# Mutating a nanobody at the surface of barstar

The starting design is a 114-residue nanobody modelled against a mostly helical patch on barstar from Sharpea, an inhibitor of the ribonuclease barnase.

Target sequence: MMNTYYLDLTSCKEKQDLYKLFEALPAEVHPDNLDALYDMLTSITQETKLIINNYEGYQACYPEYFNVFIELCKDAQNNNNLLDIHFLQ

Starting nanobody: QVQLVESGGGLVQAEGSLRLSCLVSGDVDGLYFVGWYRQAPGKQREFVARITSRGNTNYADSVRGRFTISKDNSKKTLYLQMGSLQPEDTAVYYCRLLSDGIYWGQGTQVTVSS

This is the structural model for those sequences.
């Protein structure tokens, strides 16, 4: 059974708002940094698809941090085969 | 300005050992999400090992059990202890830091002869 979550960056105006996206996920840990987010993503035990959309505004404001976020997502997928993360406009 | 400098590479015989170091300099707040990658001639750069600020480690399947990543935050240094080296481990080894940006070192050559 696959769970799909739509994570909408439209409401993310500050750099750290990125972590608010993950409040929608059923997790015990509330990430507020890269290590916590990685731990949460790699601890997911159900097939999970994350669709990250409307990111152009955030990307324009925080291009380097958005690149870090993309790399973190790639790393998490490489270490959790139940996790599938897509970036859509 | 953040800089990463790898050292400790060289020529070693199969089954030998090497210890790589990566010195992080500049204004970085801790060693968040640091890791080692490698690139053999004609191949894409591949993940080797990573360590988080909390000490959690991950390894590529090809090196698990033979390589050990560690860090010393007081010295701002990342280490890769490589044991039971094989010719297939021959590559340029790079350290990478994820922080407020993505930072790469210039690389250190590791050559394992049969």
């Amino acid at each position: 059974m696959m769970n799909t979550y739509y994570l909408d960056l439209t409401s993310c105006k500050e750099k750290q708002d990125l972590y608010k996206l993950f409040e929608a996920l059923p997790a015990e840990v509330h990430p507020d940094n890269l290590d916590a987010l990685y731990d949460m993503l790699t601890s997911i035990t159900q097939e999970t698809k994350l669709i990250i959309n409307n990111y152009e505004g955030y990307q324009a404001c925080y291009p380097e941090y958005f690149n870090v976020f993309i790399e973190l997502c790639k790393d998490a997928q490489n270490n959790n085969n139940l996790l599938d993360i897509h970036f859509l406009q | 300005q953040v800089q990463l400098v790898e050292s400790g590479g060289g020529l070693v015989q199969a089954e030998g050992s090497l210890r790589l170091s990566c010195l992080v300099s500049g204004d970085v707040d801790g060693l968040y999400f640091v890791g080692w990658y490698r690139q053999a001639p004609g191949k894409q750069r591949e993940f080797v090992a990573r360590i988080t600020s909390r000490g959690n480690t991950n390894y590529a399947d090809s090196v698990r059990g033979r390589f050990t990543i560690s860090k010393d935050n007081s010295k701002k240094t990342l280490y890769l202890q490589m044991g039971s080296l094989q010719p297939e481990d021959t590559a340029v080894y790079y350290c990478r830091l994820l922080s407020d940006g993505i930072y790469w070192g210039q690389g250190t050559q590791v050559t394992v002869s049969s």

Numbering is sequential along each chain and follows no antibody scheme. The nanobody's CDR1 lays Phe33 against target Tyr38 and Asp75. In CDR2, Arg50 and Arg54 form salt bridges with target Asp75 and Asp39, while Ser53, Asn56 and Asn58 hydrogen-bond to target Asp35, Asp39 and Tyr38, respectively. In CDR3, Arg96 pairs with target Glu71 and Asp75, and Leu98 and Ile102 rest on the helix carrying Glu71.

All structures here, and all verdicts on binding, come from computation rather than experiment. Each candidate mutates the parent, the best nanobody so far, and is compared with it.

## L98R and I102S

Problem: In CDR3, Leu98 touches target Glu71, and Ile102 lies against target Asn67, Val68 and Glu71. What happens when both become polar?

Solution: The candidate ranks far lower and has no reliable pose. Losing nonpolar contact is a plausible cause, though the two mutations cannot be separated.

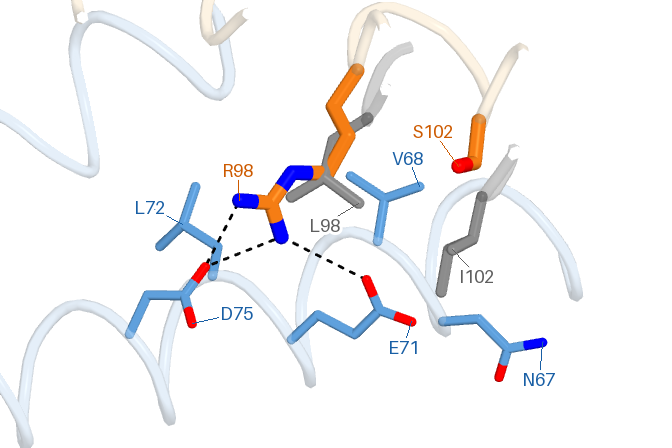
L98R and I102S near target Asn67, Val68, Glu71, Leu72 and Asp75, with old side chains gray, new ones orange and target residues blue. Each close-up shows one of several predicted models, with close polar atoms joined by dashes; the discussion ignores those that don't recur across predictions.

## Y32A and R96K

Problem: Tyr32 in CDR1 grazes target Asp35, while Arg96 bridges target Glu71 and Asp75. Can alanine and lysine stand in?

Solution: Predicted binding is reduced. Ala32 still grazes Asp35, but Lys96 pairs only with Glu71. Arginine's broad guanidinium group may span the acids better, although Y32A could also contribute.

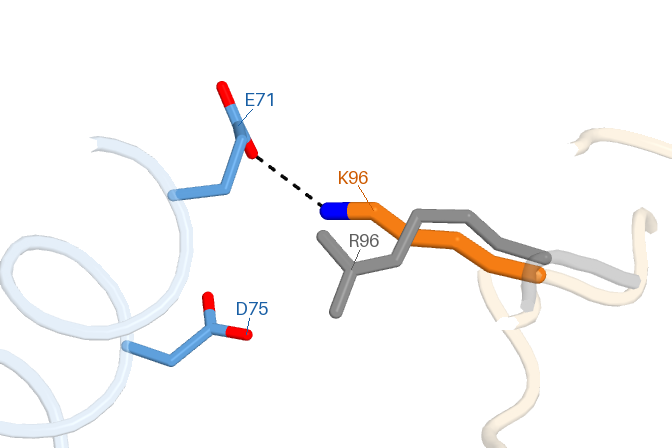
R96K beside target Glu71 and Asp75.

## L31D

Problem: Leu31 in CDR1 makes no consistent contact with barstar. How does aspartate fare there?

Solution: It ranks higher, and L31D is carried forward in the new parent. Asp31 sits against target Asn33 and Leu34 and hydrogen-bonds to the Leu34 backbone. A short carboxylate readily accepts a bond from a backbone amide, which probably helps anchor the loop.

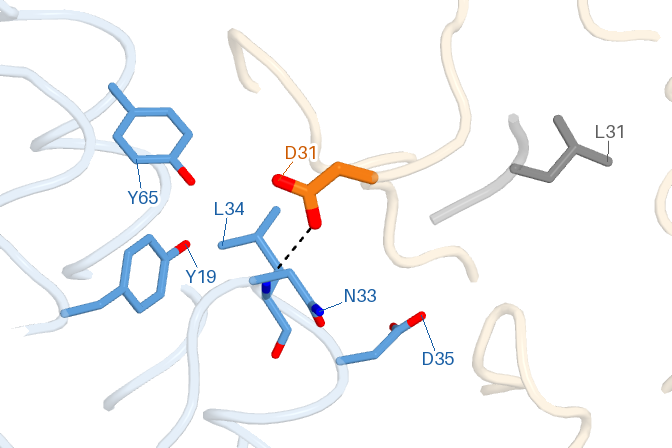
L31D near target Tyr19, Asn33, Leu34, Asp35 and Tyr65, with the old binder overlaid on the new pose.

## L98F

Problem: In this parent, Leu98 nestles against target Val68 and Glu71. What does a larger hydrophobic side chain do?

Solution: Predicted binding is sharply reduced, and the complex cannot be modelled with confidence. Hydrophobicity alone seems insufficient, perhaps because a flat ring fits poorly where branched leucine sat.

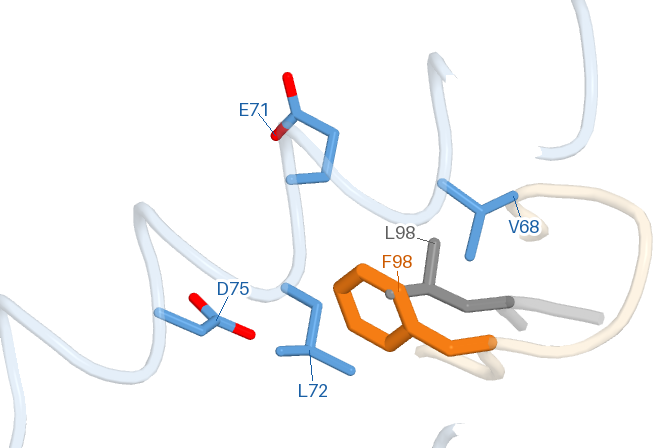
L98F beside target Val68, Glu71, Leu72 and Asp75.

## L98R and D100P

Problem: Leu98 contacts target Val68 and Glu71, and Asp100, also in CDR3, skims target Glu64, Tyr65 and Val68. How do arginine and proline compare?

Solution: The pair ranks much lower, with no dependable placement. Arginine removes leucine's nonpolar tip and proline restricts the backbone, so either could be responsible.

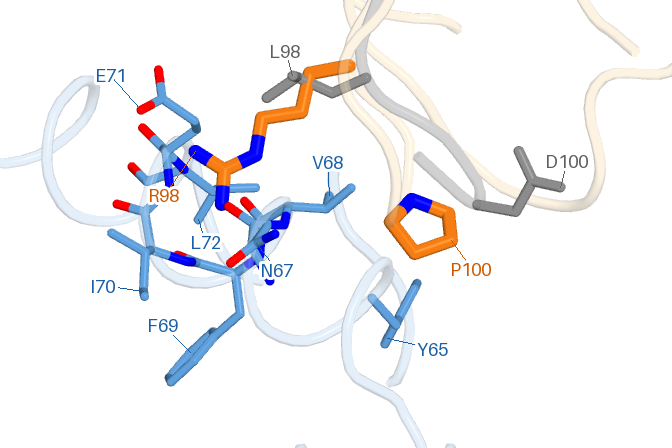
L98R and D100P overlaid on the parent's pose, near target Tyr65 and Asn67 through Leu72.

## D31T and L98Y

Problem: Asp31 touches target Asn33 and bonds to the Leu34 backbone, while Leu98 meets target Val68 and Glu71. What if both carry hydroxyl groups?

Solution: A large drop in predicted binding follows, and the pose is uncertain. Tyrosine may fit as poorly as phenylalanine appeared to, while the effect of threonine remains unknown.

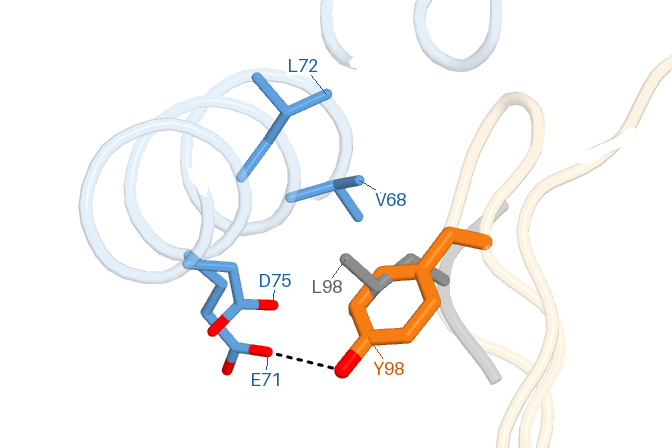
L98Y beside target Val68, Glu71, Leu72 and Asp75.

## Y32F and N56W

Problem: Tyr32 only brushes target Asp35, and Asn56 in CDR2 now only brushes target Asp39. Do phenylalanine and tryptophan suit these spots?

Solution: This candidate ranks lower. Both new rings stay marginal to the same aspartates, so the contacts do not explain the decline.

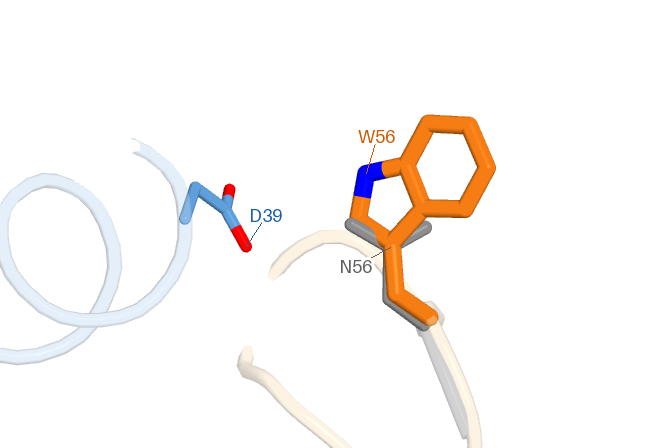
N56W beside target Asp39.

## Y32F and I102A

Problem: Tyr32 grazes target Asp35, and Ile102 covers target Asn67, Val68 and Glu71. What comes of trimming both?

Solution: Predicted binding is greatly reduced. Phe32 remains peripheral, and Ala102 only just reaches Val68. Nanobody Thr52 gains contact with target Asp39, but Asn58 loses its bond to target Tyr38. Lost packing at 102 is a likely contributor, though it is not tested alone.

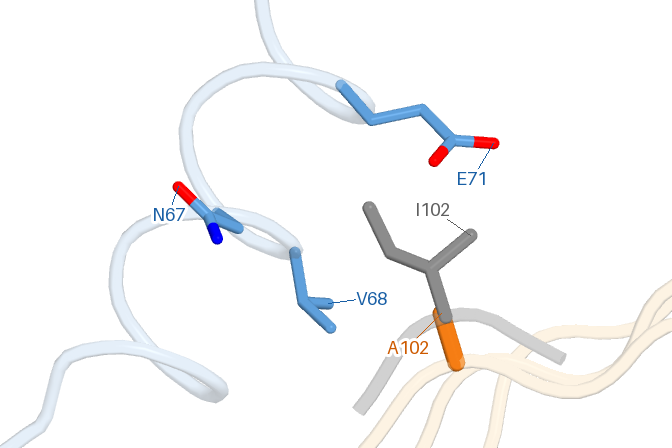
I102A beside target Asn67, Val68 and Glu71.

## D31L and N58K

Problem: Asp31 engages target Asn33 and Leu34, and Asn58 in CDR2 hydrogen-bonds to target Tyr38. How does restoring leucine combine with adding lysine?

Solution: The combination ranks far below the parent. Leu31 again lacks stable contact, and Lys58 rests against target Asn79 without the Tyr38 bond, while nanobody Tyr32 settles onto target Asp35. Undoing L31D probably accounts for part of the loss, and the missing Tyr38 bond may add to it.

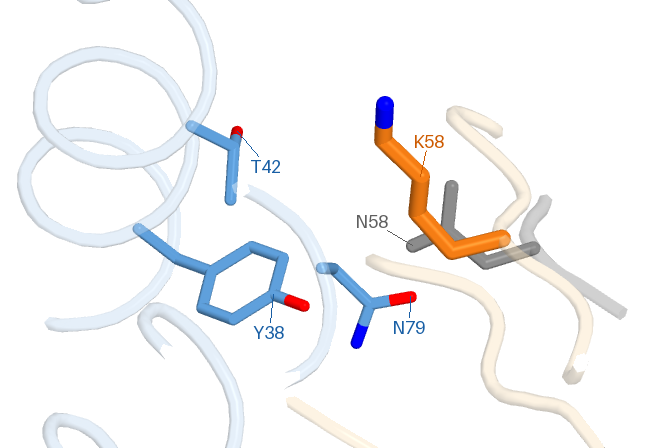
N58K near target Tyr38, Thr42 and Asn79.

## L98F and G101S

Problem: Leu98 lies on target Val68 and Glu71, and nearby Gly101 lightly touches target Glu64 and Val68. Does phenylalanine behave differently with serine at 101?

Solution: Predicted binding is again much reduced. Phe98 and Ser101 keep their predecessors' partners, but the interface shifts. Nanobody Tyr37, Phe47 and Thr52 pick up target Asp75, Asn79 and Asp39, respectively, while Asn58 loses its bond to target Tyr38 and Ile102 leaves target Asn67. The ring may fit only by displacing the nanobody.

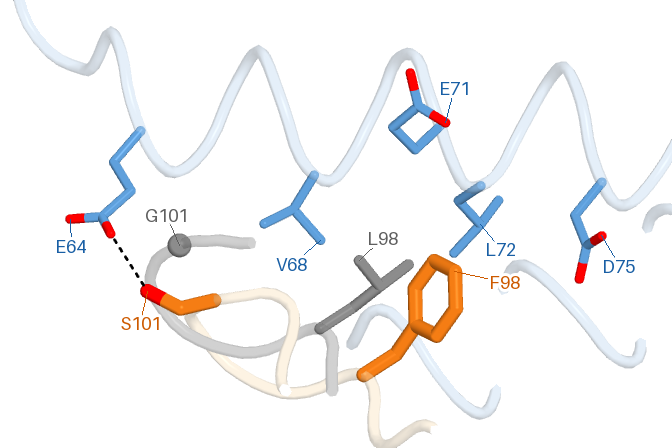
L98F and G101S near target Glu64, Val68, Glu71, Leu72 and Asp75.

## I102L

Problem: Ile102 sits against target Asn67, Val68 and Glu71. Is its isomer leucine interchangeable with it?

Solution: Leucine ranks far lower and yields no trustworthy pose. Size and hydrophobicity hardly change, so isoleucine's branch next to the backbone probably matters for packing or loop shape. Serine and alanine also lack that branch.

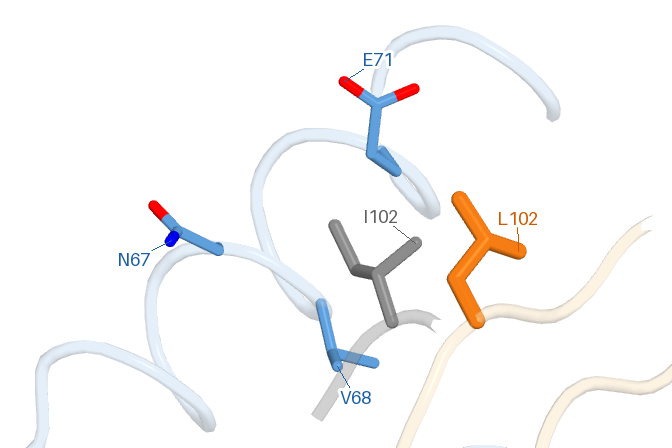
I102L beside target Asn67, Val68 and Glu71.

## L98G

Problem: Leu98 leans on target Val68 and Glu71. What happens with no side chain at all?

Solution: Predicted binding falls steeply. Gly98 merely grazes target Leu34, nanobody Arg96 loses target Asp75, and Ile102 loses target Asn67 and Glu71. New contacts, from Phe33 to target Val68 and a backbone hydrogen bond between Asp100 and target Lys15, do not compensate. Leucine appears to keep its neighbours in position.

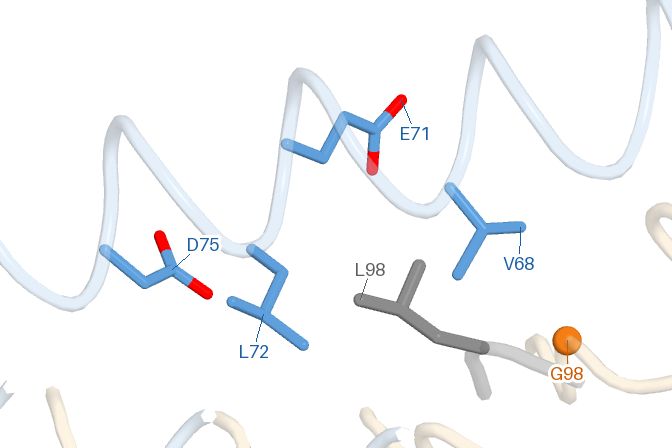
L98G beside target Val68, Glu71, Leu72 and Asp75.

## T52R and N58Y

Problem: In CDR2, Thr52 skims target Asp35 and Asn58 bonds to target Tyr38. How do the larger arginine and tyrosine fare?

Solution: They rank much lower. Arg52 forms salt bridges with target Asp35 and Asp39 and bonds to the Asp35 backbone, while Tyr58 lies against target Tyr38 and Asn79. However, the hydrogen bonds from Ser53 to Asp35 and from position 58 to Tyr38 vanish. The new contacts seem to displace more useful ones.

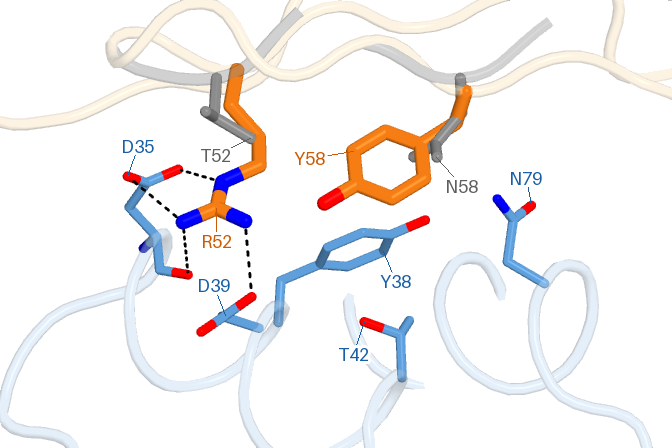
T52R and N58Y near target Asp35, Tyr38, Asp39, Thr42 and Asn79.

## R50F

Problem: Arg50 in CDR2 rests against target Tyr38 and Asp75, hydrogen-bonding to the first and forming a salt bridge with the second. Can phenylalanine take over?

Solution: Predicted binding is reduced. Phe50 touches the same residues but can make neither polar interaction. Nanobody Tyr37 gains a hydrogen bond to Asp75, apparently too little to replace them.

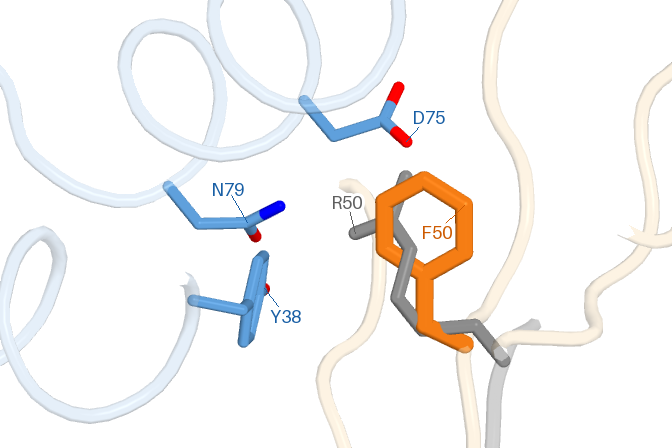
R50F near target Tyr38, Asp75 and Asn79.

## F33W and S53Q

Problem: Phe33 presses against target Tyr38 and Asp75, and Ser53 holds target Asp35 through backbone and side-chain hydrogen bonds. What does enlarging both do?

Solution: The candidate ranks far lower. Trp33 keeps the same partners, while Gln53 retains only the backbone bond. Serine's short hydroxyl may be better placed for Asp35, but crowding by tryptophan could also contribute.

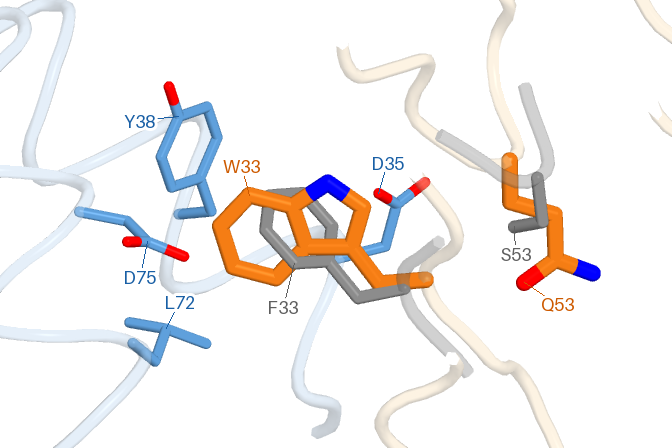
F33W and S53Q near target Asp35, Tyr38, Leu72 and Asp75.

## L98K

Problem: Leu98 touches target Val68 and the acidic Glu71. How does a lone change to lysine turn out?

Solution: Predicted binding is strongly reduced, and no convincing pose emerges. As with the other replacements here, the position seems to need leucine's shape and nonpolar surface, despite the nearby acid.

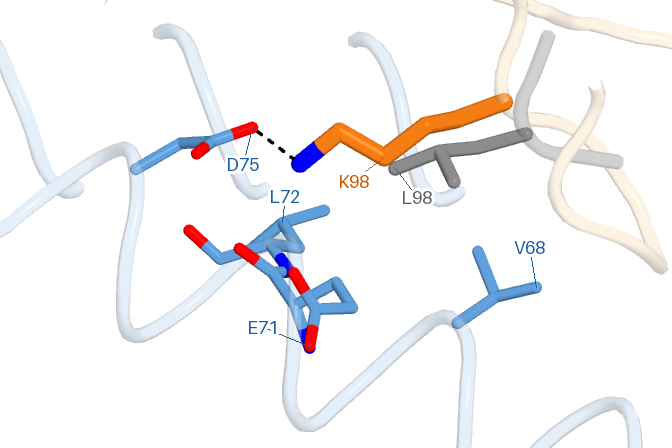
L98K beside target Val68, Glu71, Leu72 and Asp75.

## N56R and N58D

Problem: Asn56 makes glancing contact with target Asp39, and Asn58 hydrogen-bonds to target Tyr38. What if they take opposite charges?

Solution: Predicted binding is improved, and both mutations are kept. Arg56 forms a salt bridge with Asp39 and a hydrogen bond to target Thr42. Asp58, nearly the same shape as asparagine, preserves the Tyr38 bond. Adding contacts while keeping that bond plausibly explains the gain, though neither mutation is tested alone.

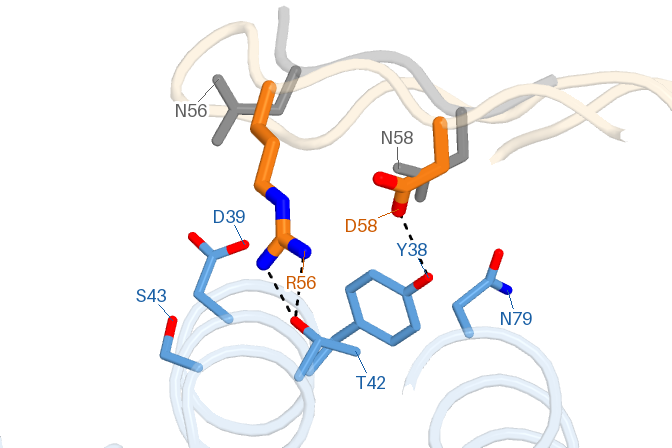
N56R and N58D near target Tyr38, Asp39, Thr42, Ser43 and Asn79.

## The final design

The best design carries L31D, N56R and N58D. It ranks far higher than the start, and its predicted interface is moderately confident.

Final nanobody: QVQLVESGGGLVQAEGSLRLSCLVSGDVDGDYFVGWYRQAPGKQREFVARITSRGRTDYADSVRGRFTISKDNSKKTLYLQMGSLQPEDTAVYYCRLLSDGIYWGQGTQVTVSS

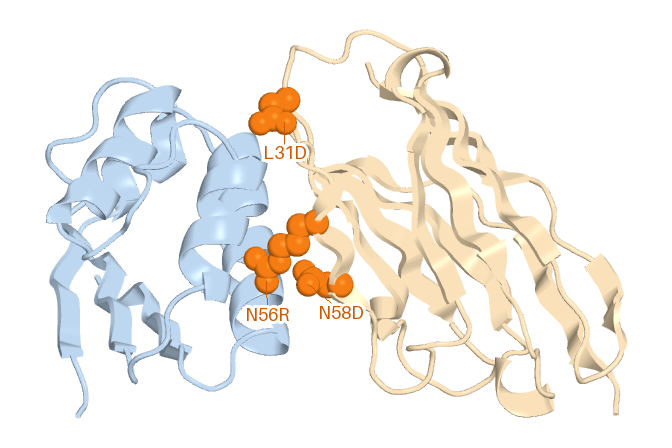
The final complex, with barstar pale blue, the nanobody pale orange and side chains that differ from the start as orange spheres.

## What barstar wants from a binder

The predictions favor arginine at particular places on this acidic surface: nanobody position 50 for target Tyr38 and Asp75, 96 for Glu71 and Asp75, and 56 for Asp39 and Thr42. Only Arg50 is supported by a single mutation.

They also favor short polar side chains, with Ser53 bonding to target Asp35 and Asp58 to target Tyr38. Aspartate is preferred to leucine at 31, although in the final model it touches target Asn33 without the Leu34 bond and lies near the like charge of Asp35.

Nonpolar contact comes from Phe33, against target Tyr38 and Asp75, and from Leu98 and Ile102, against the helix bearing target Val68 and Glu71. Every candidate that alters 98 or 102 ranks far lower, so the predictions argue against charge, rings or glycine at 98, and against even leucine at 102. They also discourage larger CDR2 side chains that gain contacts at the cost of the hydrogen bonds to target Asp35 and Tyr38.